A methionine at the very start of the chain is the landmark of this site on a thioesterase domain-containing protein from Actinomycetes. Around it lie a short helix and neighbouring loops and strands.

Target: MTVTAEAIYALAPYVRTLGVRFDRIAPDRVVARLAHSAALSTTGGGLHGGAVMGLADATAAVCAALNGSPGVAPATADSTTHFLRPVTDSAIATAVPMRVSARQVVVTVEVRDASGELCAHVVQTVRLLPPGT

Starting antibody Fv: VH: QVQLVQSGAEVKKPGSSVKVSCKASGYTSTYYLISWVRQAPGQGLEYLGYIVPKTEYINYNEKFKGRVTITADKSTSTAYMELSSLRSEDTAVYYCARDTIKLFSPENEYVWGQGTMVTVSS VL: DVVMTQSPLSLPVTLGQPASISCRSSQSLVGLNGDNALNWFQQRPGQSPRRLIYKASDRDSGVPDRFSGSGSGTDFTLKISRVEAEDVGVYYCMQLLEVPFTFGQGTKLEIK

The two are predicted to dock like this:
């Protein structure tokens, strides 16, 4: 099956449930977005920090998988998010591999709003599980 | 070699249900979907839905939603499609097909079952 | 739904001559990584379909090299460089960009 949004949603249905949409998928860069909605609101009216983290996690997992051997499955080992500004419209996550090894990928994710302001910075370690796990 | 073996032909009355099975022979690939496709006599191919057995995620073609139920049993490597409230227009060969989800699978295979003829006649 | 349109629907061909089958989609089939989400299948008389081509241009394992696929976006072509008797059957394109997955109407290839 070709790499499409439907393939990602089929493998990770939570990504569809959250409302994440992918714009670009390549080993050097993965771009995804999440629109703000009332269902995703935090008490201050911006996008919930958990939704920002969910967007970043999905984006990083795809990025990591594309940098592994065919058939590996990504599994998040840890994630550190620095929340810098609220997101009030749309969140746009850009994931880039920082370090690629046989068993894991360290991914950086920048989350920006529609104006291009940096709203969150994420460093995530993603394990690459062997085929059949 | 991966093979899909379907249950045998069925003759059904209008208003009844049919359940077709699709068993995969012993393989270890973890990320794939099973699609269900039908072909009425002399007609083209029509998608009914798919299931991802690993995650149990299901997509139904909206045309058949409410009449079609797709399930899987991972312990027996078997997928099922049940179509209810049968009409004569449901007379077709029903196929299962396995597509490897390439993002997380080392294999790139697309395999069809042998087909199951379902005849709905009054 | 993405509409897939094949032409011709009937294709009589002389043995040893080339054949060409067109498939057009109602929207671009370019996926997130730039690959086209388009399969070609062959269905011989009385048999299940068999995949020939995936990603619009990549030959499946065990498919003779006389079969080739080309095209991108909305326009796709399956070519058989030299038709053999075993090539008789119906050929389908299928999009897998989004659900419901949809097929072309089929092209029946016959030997004259």
């Amino acid at each position: 099956m070709t790499v499409t949004a439907e393939a990602i949603y089929a493998l990770a249905p939570y990504v569809r449930t959250l409302g994440v949409r992918f714009d670009r998928i390549a080993p050097d860069r993965v771009v995804a977005r999440l629109a703000h909605s009332a269902a995703l609101s935090t008490t201050g009216g911006g996008l919930h920090g958990g939704a920002v983290m969910g967007l970043a996690d999905a984006t990083a997992a795809v990025c990591a998988a594309l940098n592994g051997s065919p058939g590996v499955a990504p599994a998040t080992a840890d994630s550190t998010t620095h929340f810098l500004r609220p997101v009030t419209d749309s969140a746009i996550a850009t994931a880039v591999p920082m370090r690629v090894s046989a068993r894991q990928v360290v991914v950086t994710v920048e989350v920006r709003d529609a104006s291009g302001e940096l709203c969150a910075h994420v460093v995530q370690t993603v394990r690459l599980l062997p085929p059949g796990t | 070699q991966v093979q899909l073996v379907q249950s045998g032909a069925e003759v059904k009355k209008p208003g009844s249900s049919v359940k077709v099975s699709c068993k995969a022979s012993g393989y270890t690939s973890t990320y794939y979907l099973i699609s269900w496709v039908r072909q009425a006599p002399g007609q083209g191919l029509e998608y009914l839905g798919y299931i991802v057995p690993k995650t149990e995620y299901i997509n139904y073609n909206e045309k058949f939603k409410g009449r079609v139920t797709i399930t899987a049993d991972k312990s027996t490597s078997t997928a099922y499609m049940e179509l209810s409230s049968l009409r004569s227009e449901d007379t077709a060969v029903y196929y299962c097909a396995r597509d490897t989800i390439k993002l997380f699978s080392p294999e790139n295979e697309y395999v069809w079952g042998q087909g199951t003829m379902v005849t709905v006649s009054s | 739904d993405v509409v897939m349109t094949q032409s011709p629907l009937s294709l009589p061909v002389t043995l040893g001559q080339p054949a060409s089958i067109s498939c057009r989609s109602s929207q671009s089939l370019v996926g997130l990584n730039g690959d086209n989400a388009l399969n070609w299948f062959q269905q011989r008389p009385g048999q299940s379909p068999r995949r020939l081509i995936y990603k619009a241009s990549d030959r499946d394992s065990g498919v003779p090299d006389r079969f080739s696929g080309s095209g991108s976006g909305t326009d796709f072509t399956l070519k058989i460089s030299r038709v053999e008797a075993e090539d008789v059957g119906v050929y389908y394109c299928m999009q897998l960009l989004e659900v419901p997955f949809t097929f072309g109407q089929g092209t029946k290839l016959e030997i004259k």

All structures here are predicted, and every effect on binding is a computed judgement of the modelled interface, not a measurement. Numbering runs sequentially along each chain. Binder residues are marked heavy or light, and unmarked residues belong to the target.

Q: What do heavy F104Y in CDR-H3 and light G31A in CDR-L1 do to the starting design?

A: Predicted binding is improved, and this variant becomes the running best. Heavy Tyr104 keeps the ring's contacts with Leu11, Ala65 and Pro74 and adds Ala73, while light Ala31 only grazes the target's N-terminus. Broader ring packing may explain the gain, but neither change is isolated.

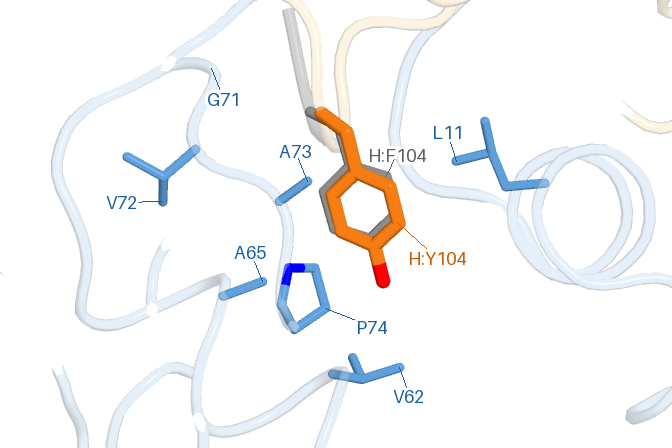
Heavy F104Y near Leu11, Ala65, Ala73 and Pro74, with the old side chain gray, the new one orange and target residues blue. Each close-up shows one of several predicted models, with close polar atoms joined by dashes; only those that persist from model to model count as bonds in the text.

Q: How do heavy Y57E, D99W and K102V fare together with light L96M?

A: They score far below the running best and are dropped. The binder cannot be placed reliably, so only the old contacts offer clues. Glutamate removes the CDR-H2 ring that lay against Ala10, Pro13 and Arg16, and bulky tryptophan replaces an aspartate hydrogen-bonded to the Met1 backbone.

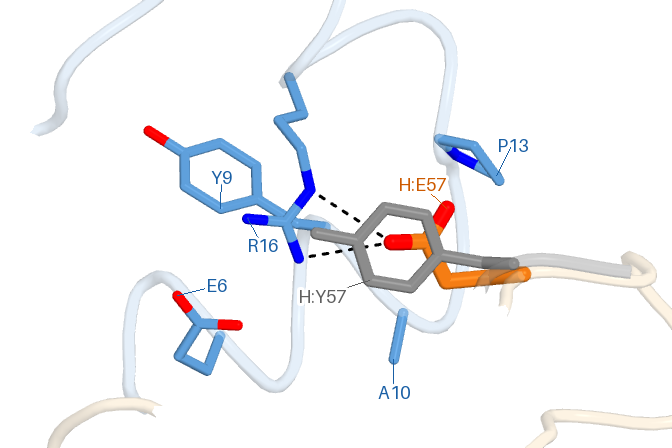
Heavy Y57E beside Ala10, Pro13 and Arg16.

Q: What about light L96E alone, in CDR-L3?

A: The calculation favors it, and it is kept. Leucine scarcely reached Met1, whereas glutamate packs against it. Heavy Leu33 also meets Met1, and heavy Leu103 gains Ile8. An acidic side chain plausibly suits the polar end of the target chain.

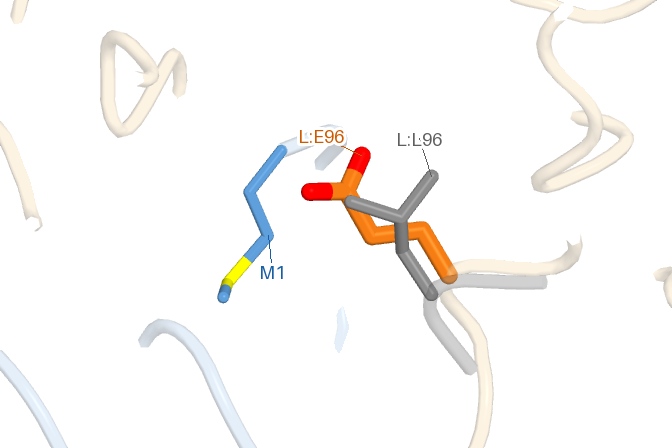
Light L96E next to Met1.

Q: What follows from heavy K54R, K102P, P106A and E109I?

A: This variant is expected to be a stronger binder, and all four changes carry forward. Heavy Pro102 trades a backbone hydrogen bond with Met1 for packing across Met1, Thr2, Val3 and Ala7. Heavy Arg54 bonds to the Thr133 backbone, where lysine had no stable contact. Heavy Ala106 rests on Pro70 instead of Gly71 and Pro131, and heavy 109 stays unengaged. The proline's snug fit may help, though credit cannot be divided.

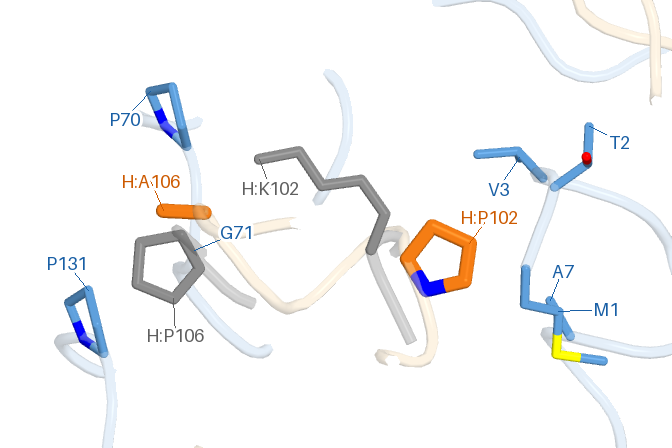
Heavy K102P and P106A with Met1, Thr2, Val3, Ala7, Pro70, Gly71 and Pro131.

Q: How does the reversal heavy A106P do alongside light E96Q?

A: The pair scores below the running best and is discarded. Proline leaves Pro70 for Gly71 and Pro131 again. Light Glu96 now hydrogen-bonds to Thr2 in the running best, and glutamine loses that bond. A carboxylate is the better acceptor, but either change could be responsible.

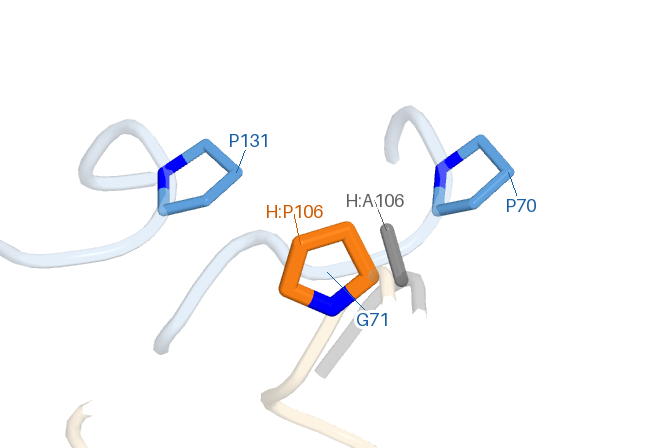
Heavy A106P among Pro70, Gly71 and Pro131.

Q: What is the effect of heavy T100A?

A: Predicted binding is reduced, so threonine stays. The backbone hydrogen bond with Met1 survives, but heavy Pro102 loses Thr2 and heavy Tyr31 loses Ala73. The branched side chain may act indirectly, by shaping CDR-H3.

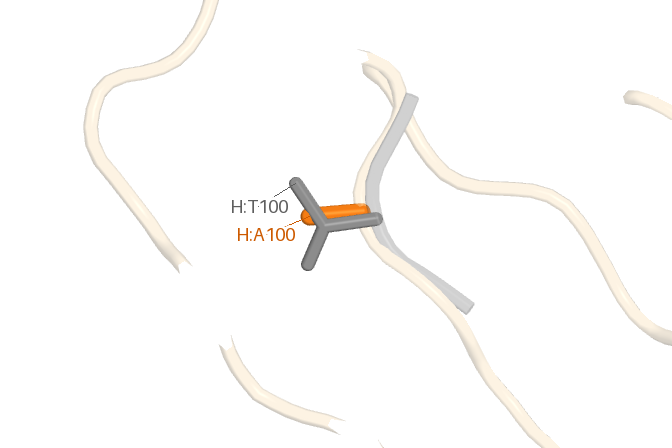
Heavy T100A, with no target residue near enough to draw.

Q: Where do heavy S105T and light A37Y leave the design?

A: Far below the running best, which stands. Heavy 105 skims Gly71 either way. Light Tyr37 keeps Thr2, adds Thr4 and bonds to the Val3 backbone, yet light Asn33 loses Val3 and heavy Tyr31 loses Ala73. Despite its new contacts, the ring may crowd the target's N-terminal segment.

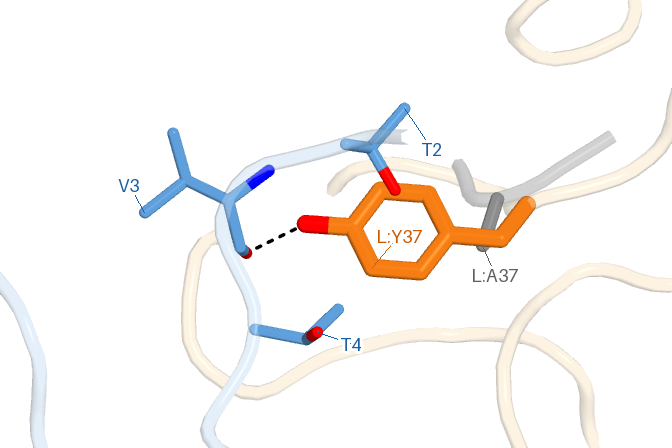
Light A37Y alongside Thr2, Val3 and Thr4.

Q: And heavy Y104F with light A37L?

A: The calculation strongly disfavors them, and neither is kept. Both positions retain their packing partners, so their own contacts do not explain the drop. Light Asn33 again loses Val3, hinting that bulk at light 37 disturbs CDR-L1, although the missing tyrosine hydroxyl could also matter.

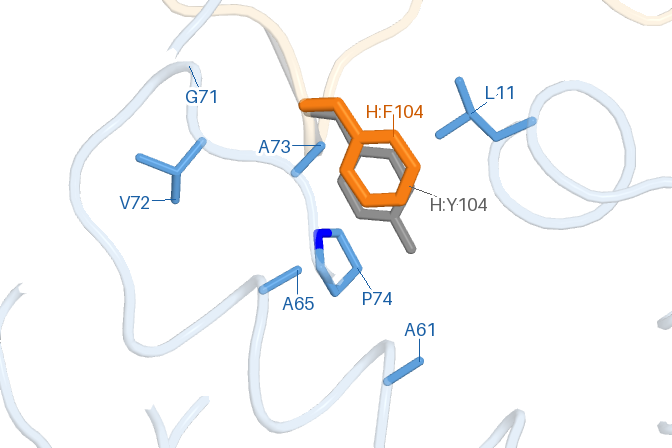
Heavy Y104F facing Leu11, Ala65, Ala73 and Pro74.

Q: What happens when heavy N59R and light V99E introduce charges?

A: Predicted binding is essentially unchanged, and the running best stays. Heavy Arg59 gives up asparagine's hydrogen bond to Glu6 and sits near the likewise positive Arg16. Light Glu99 still packs against Glu6, now acid beside acid, while heavy Tyr50 and heavy Tyr57 lose contacts with Glu6. These contacts do not explain the level outcome.

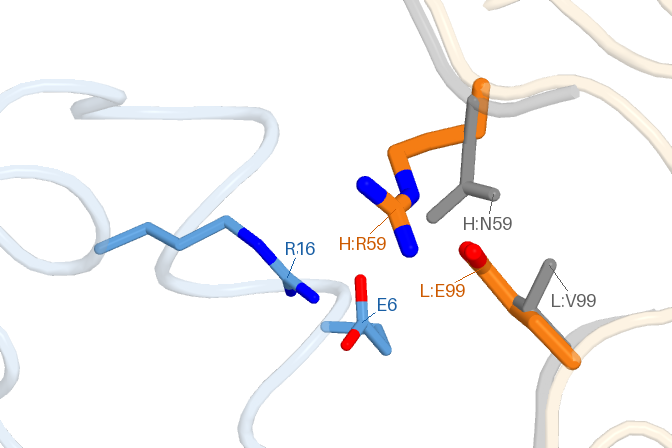
Heavy N59R and light V99E near Glu6 and Arg16.

Q: How does a variant with heavy P102K and Y104I compare?

A: It is expected to be a weaker binder and is set aside. Lysine recovers the backbone bond with Met1 but forfeits proline's packing. Isoleucine holds only Leu11, losing Ala65, Ala73 and Pro74. Reduced nonpolar coverage at either spot is a likely cost.

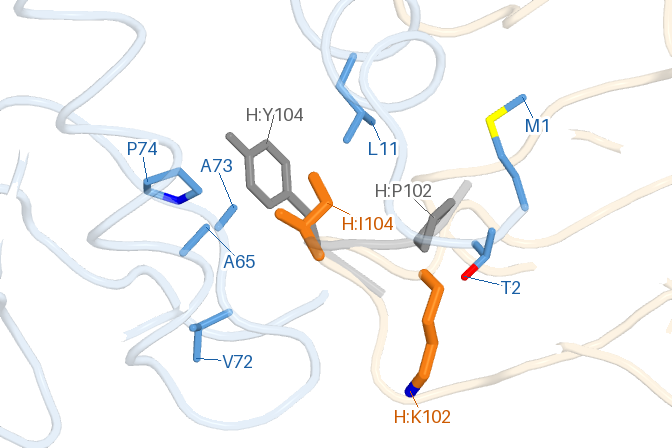
Heavy Y104I and P102K with Met1, Thr2, Leu11, Ala65, Ala73 and Pro74.

Q: What comes of heavy T100S and S105D plus light D35N and E96I?

A: Predicted binding is greatly reduced, and none is adopted. Heavy Ser100 loses the backbone bond with Met1, and nonpolar light Ile96 cannot keep the bond to Thr2. Light Asn35 gains a bond to the Met1 backbone and closer packing on Thr2, apparently too little to compensate. Heavy 105 still just brushes Gly71.

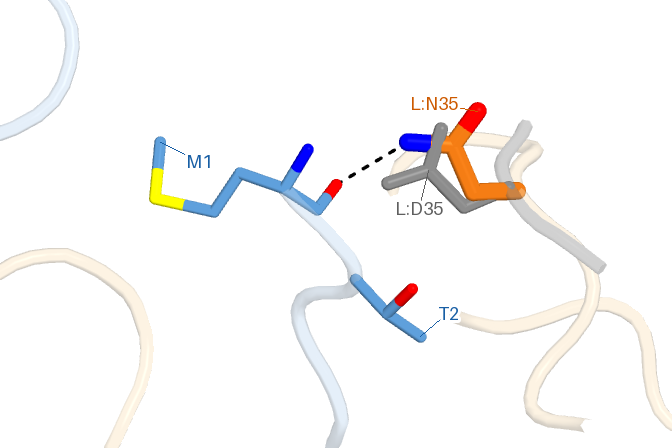
Light D35N beside Met1 and Thr2.

Q: How do heavy P102L and Y104H perform with light L32I and F101Y?

A: They score below the running best and are not retained. Heavy Leu102 leaves the N-terminus for Gly71, and heavy His104 exchanges the Leu11 patch for Gly68, Pro70 and Gly71. The light changes alter few contacts, so the displacement of CDR-H3 seems the likelier cause.

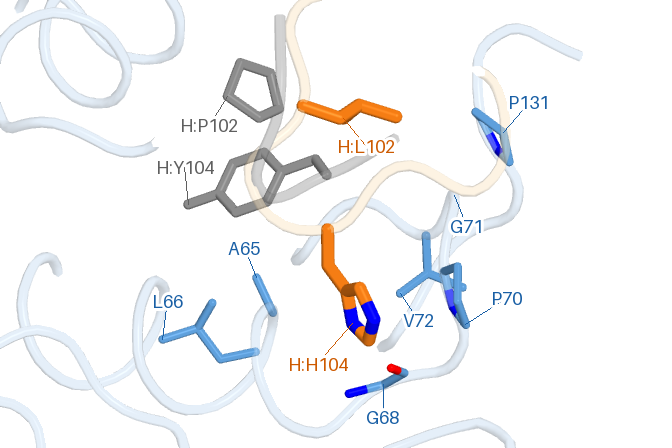
Heavy Y104H and P102L near Gly68, Pro70 and Gly71, with the old binder overlaid on the new pose.

Q: What does lengthening an acid, heavy D99E, do?

A: It scores about level with the running best, and aspartate stays. Glutamate still bonds to the Met1 backbone but no longer packs there. Heavy Thr100 loses its bond to that backbone while light Glu96 gains one, perhaps an even trade.

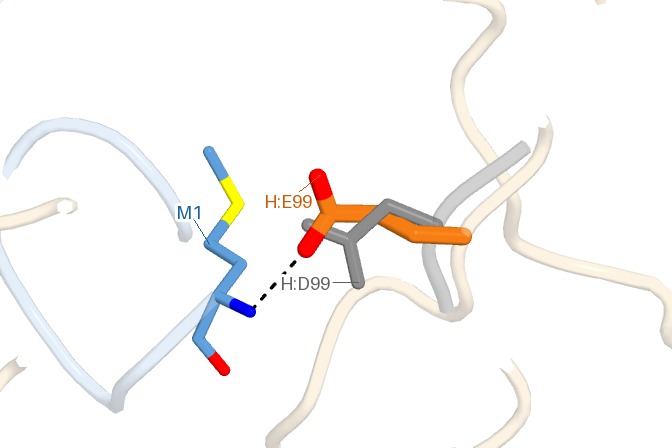
Heavy D99E next to Met1.

Q: What does removing a side chain, light L32G, do?

A: The calculation shows no clear preference, so leucine remains. Its packing along Phe22 to Ile25 gives way to a backbone hydrogen bond with Ile25, which light Asn33 now touches too. Main-chain pairing may substitute for the side chain on this strand.

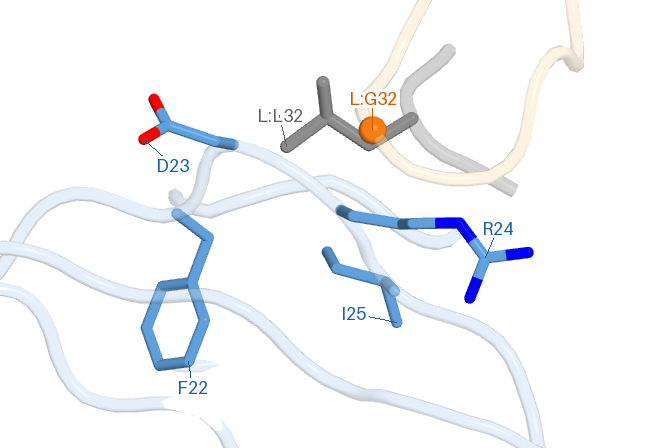
Light L32G along Phe22, Asp23, Arg24 and Ile25.

The overall best design carries heavy K54R, K102P, F104Y, P106A and E109I with light G31A and L96E. It scores far above the start, and its interface is predicted with confidence.

Final design: VH: QVQLVQSGAEVKKPGSSVKVSCKASGYTSTYYLISWVRQAPGQGLEYLGYIVPRTEYINYNEKFKGRVTITADKSTSTAYMELSSLRSEDTAVYYCARDTIPLYSAENIYVWGQGTMVTVSS VL: DVVMTQSPLSLPVTLGQPASISCRSSQSLVALNGDNALNWFQQRPGQSPRRLIYKASDRDSGVPDRFSGSGSGTDFTLKISRVEAEDVGVYYCMQELEVPFTFGQGTKLEIK

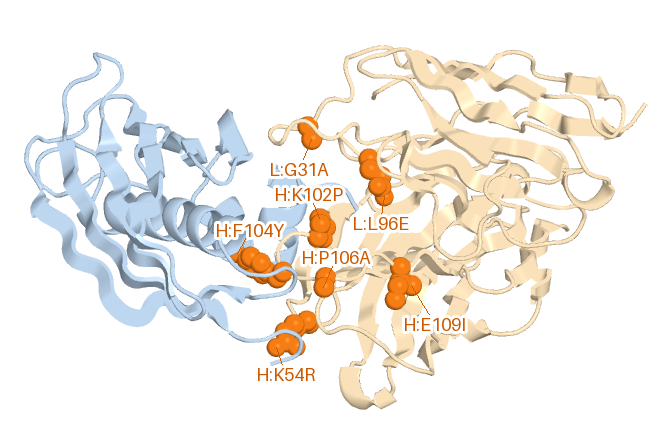
The final complex, with the target pale blue, the binder pale orange and side chains that differ from the start as orange spheres.

The predictions favor a binder that closely surrounds the target's N-terminus. Single changes support glutamate over leucine at light 96, threonine over alanine at heavy 100, and either acid at heavy 99. Combined changes point, less firmly, to proline at heavy 102 against Met1 and its neighbours, and to tyrosine at heavy 104 across Leu11, Ala65, Ala73 and Pro74. The best model also has heavy Leu103 in that nonpolar region and heavy Tyr57 along the first helix.

Light 32 tolerates losing its side chain, and heavy 59 and light 99 tolerate the charges tried, without predicted gain. The disfavored variants suggest avoiding bulk at light 37, loss of the acid at light 96, and changes that draw CDR-H3 away from Met1 and Leu11, even when they create new contacts elsewhere.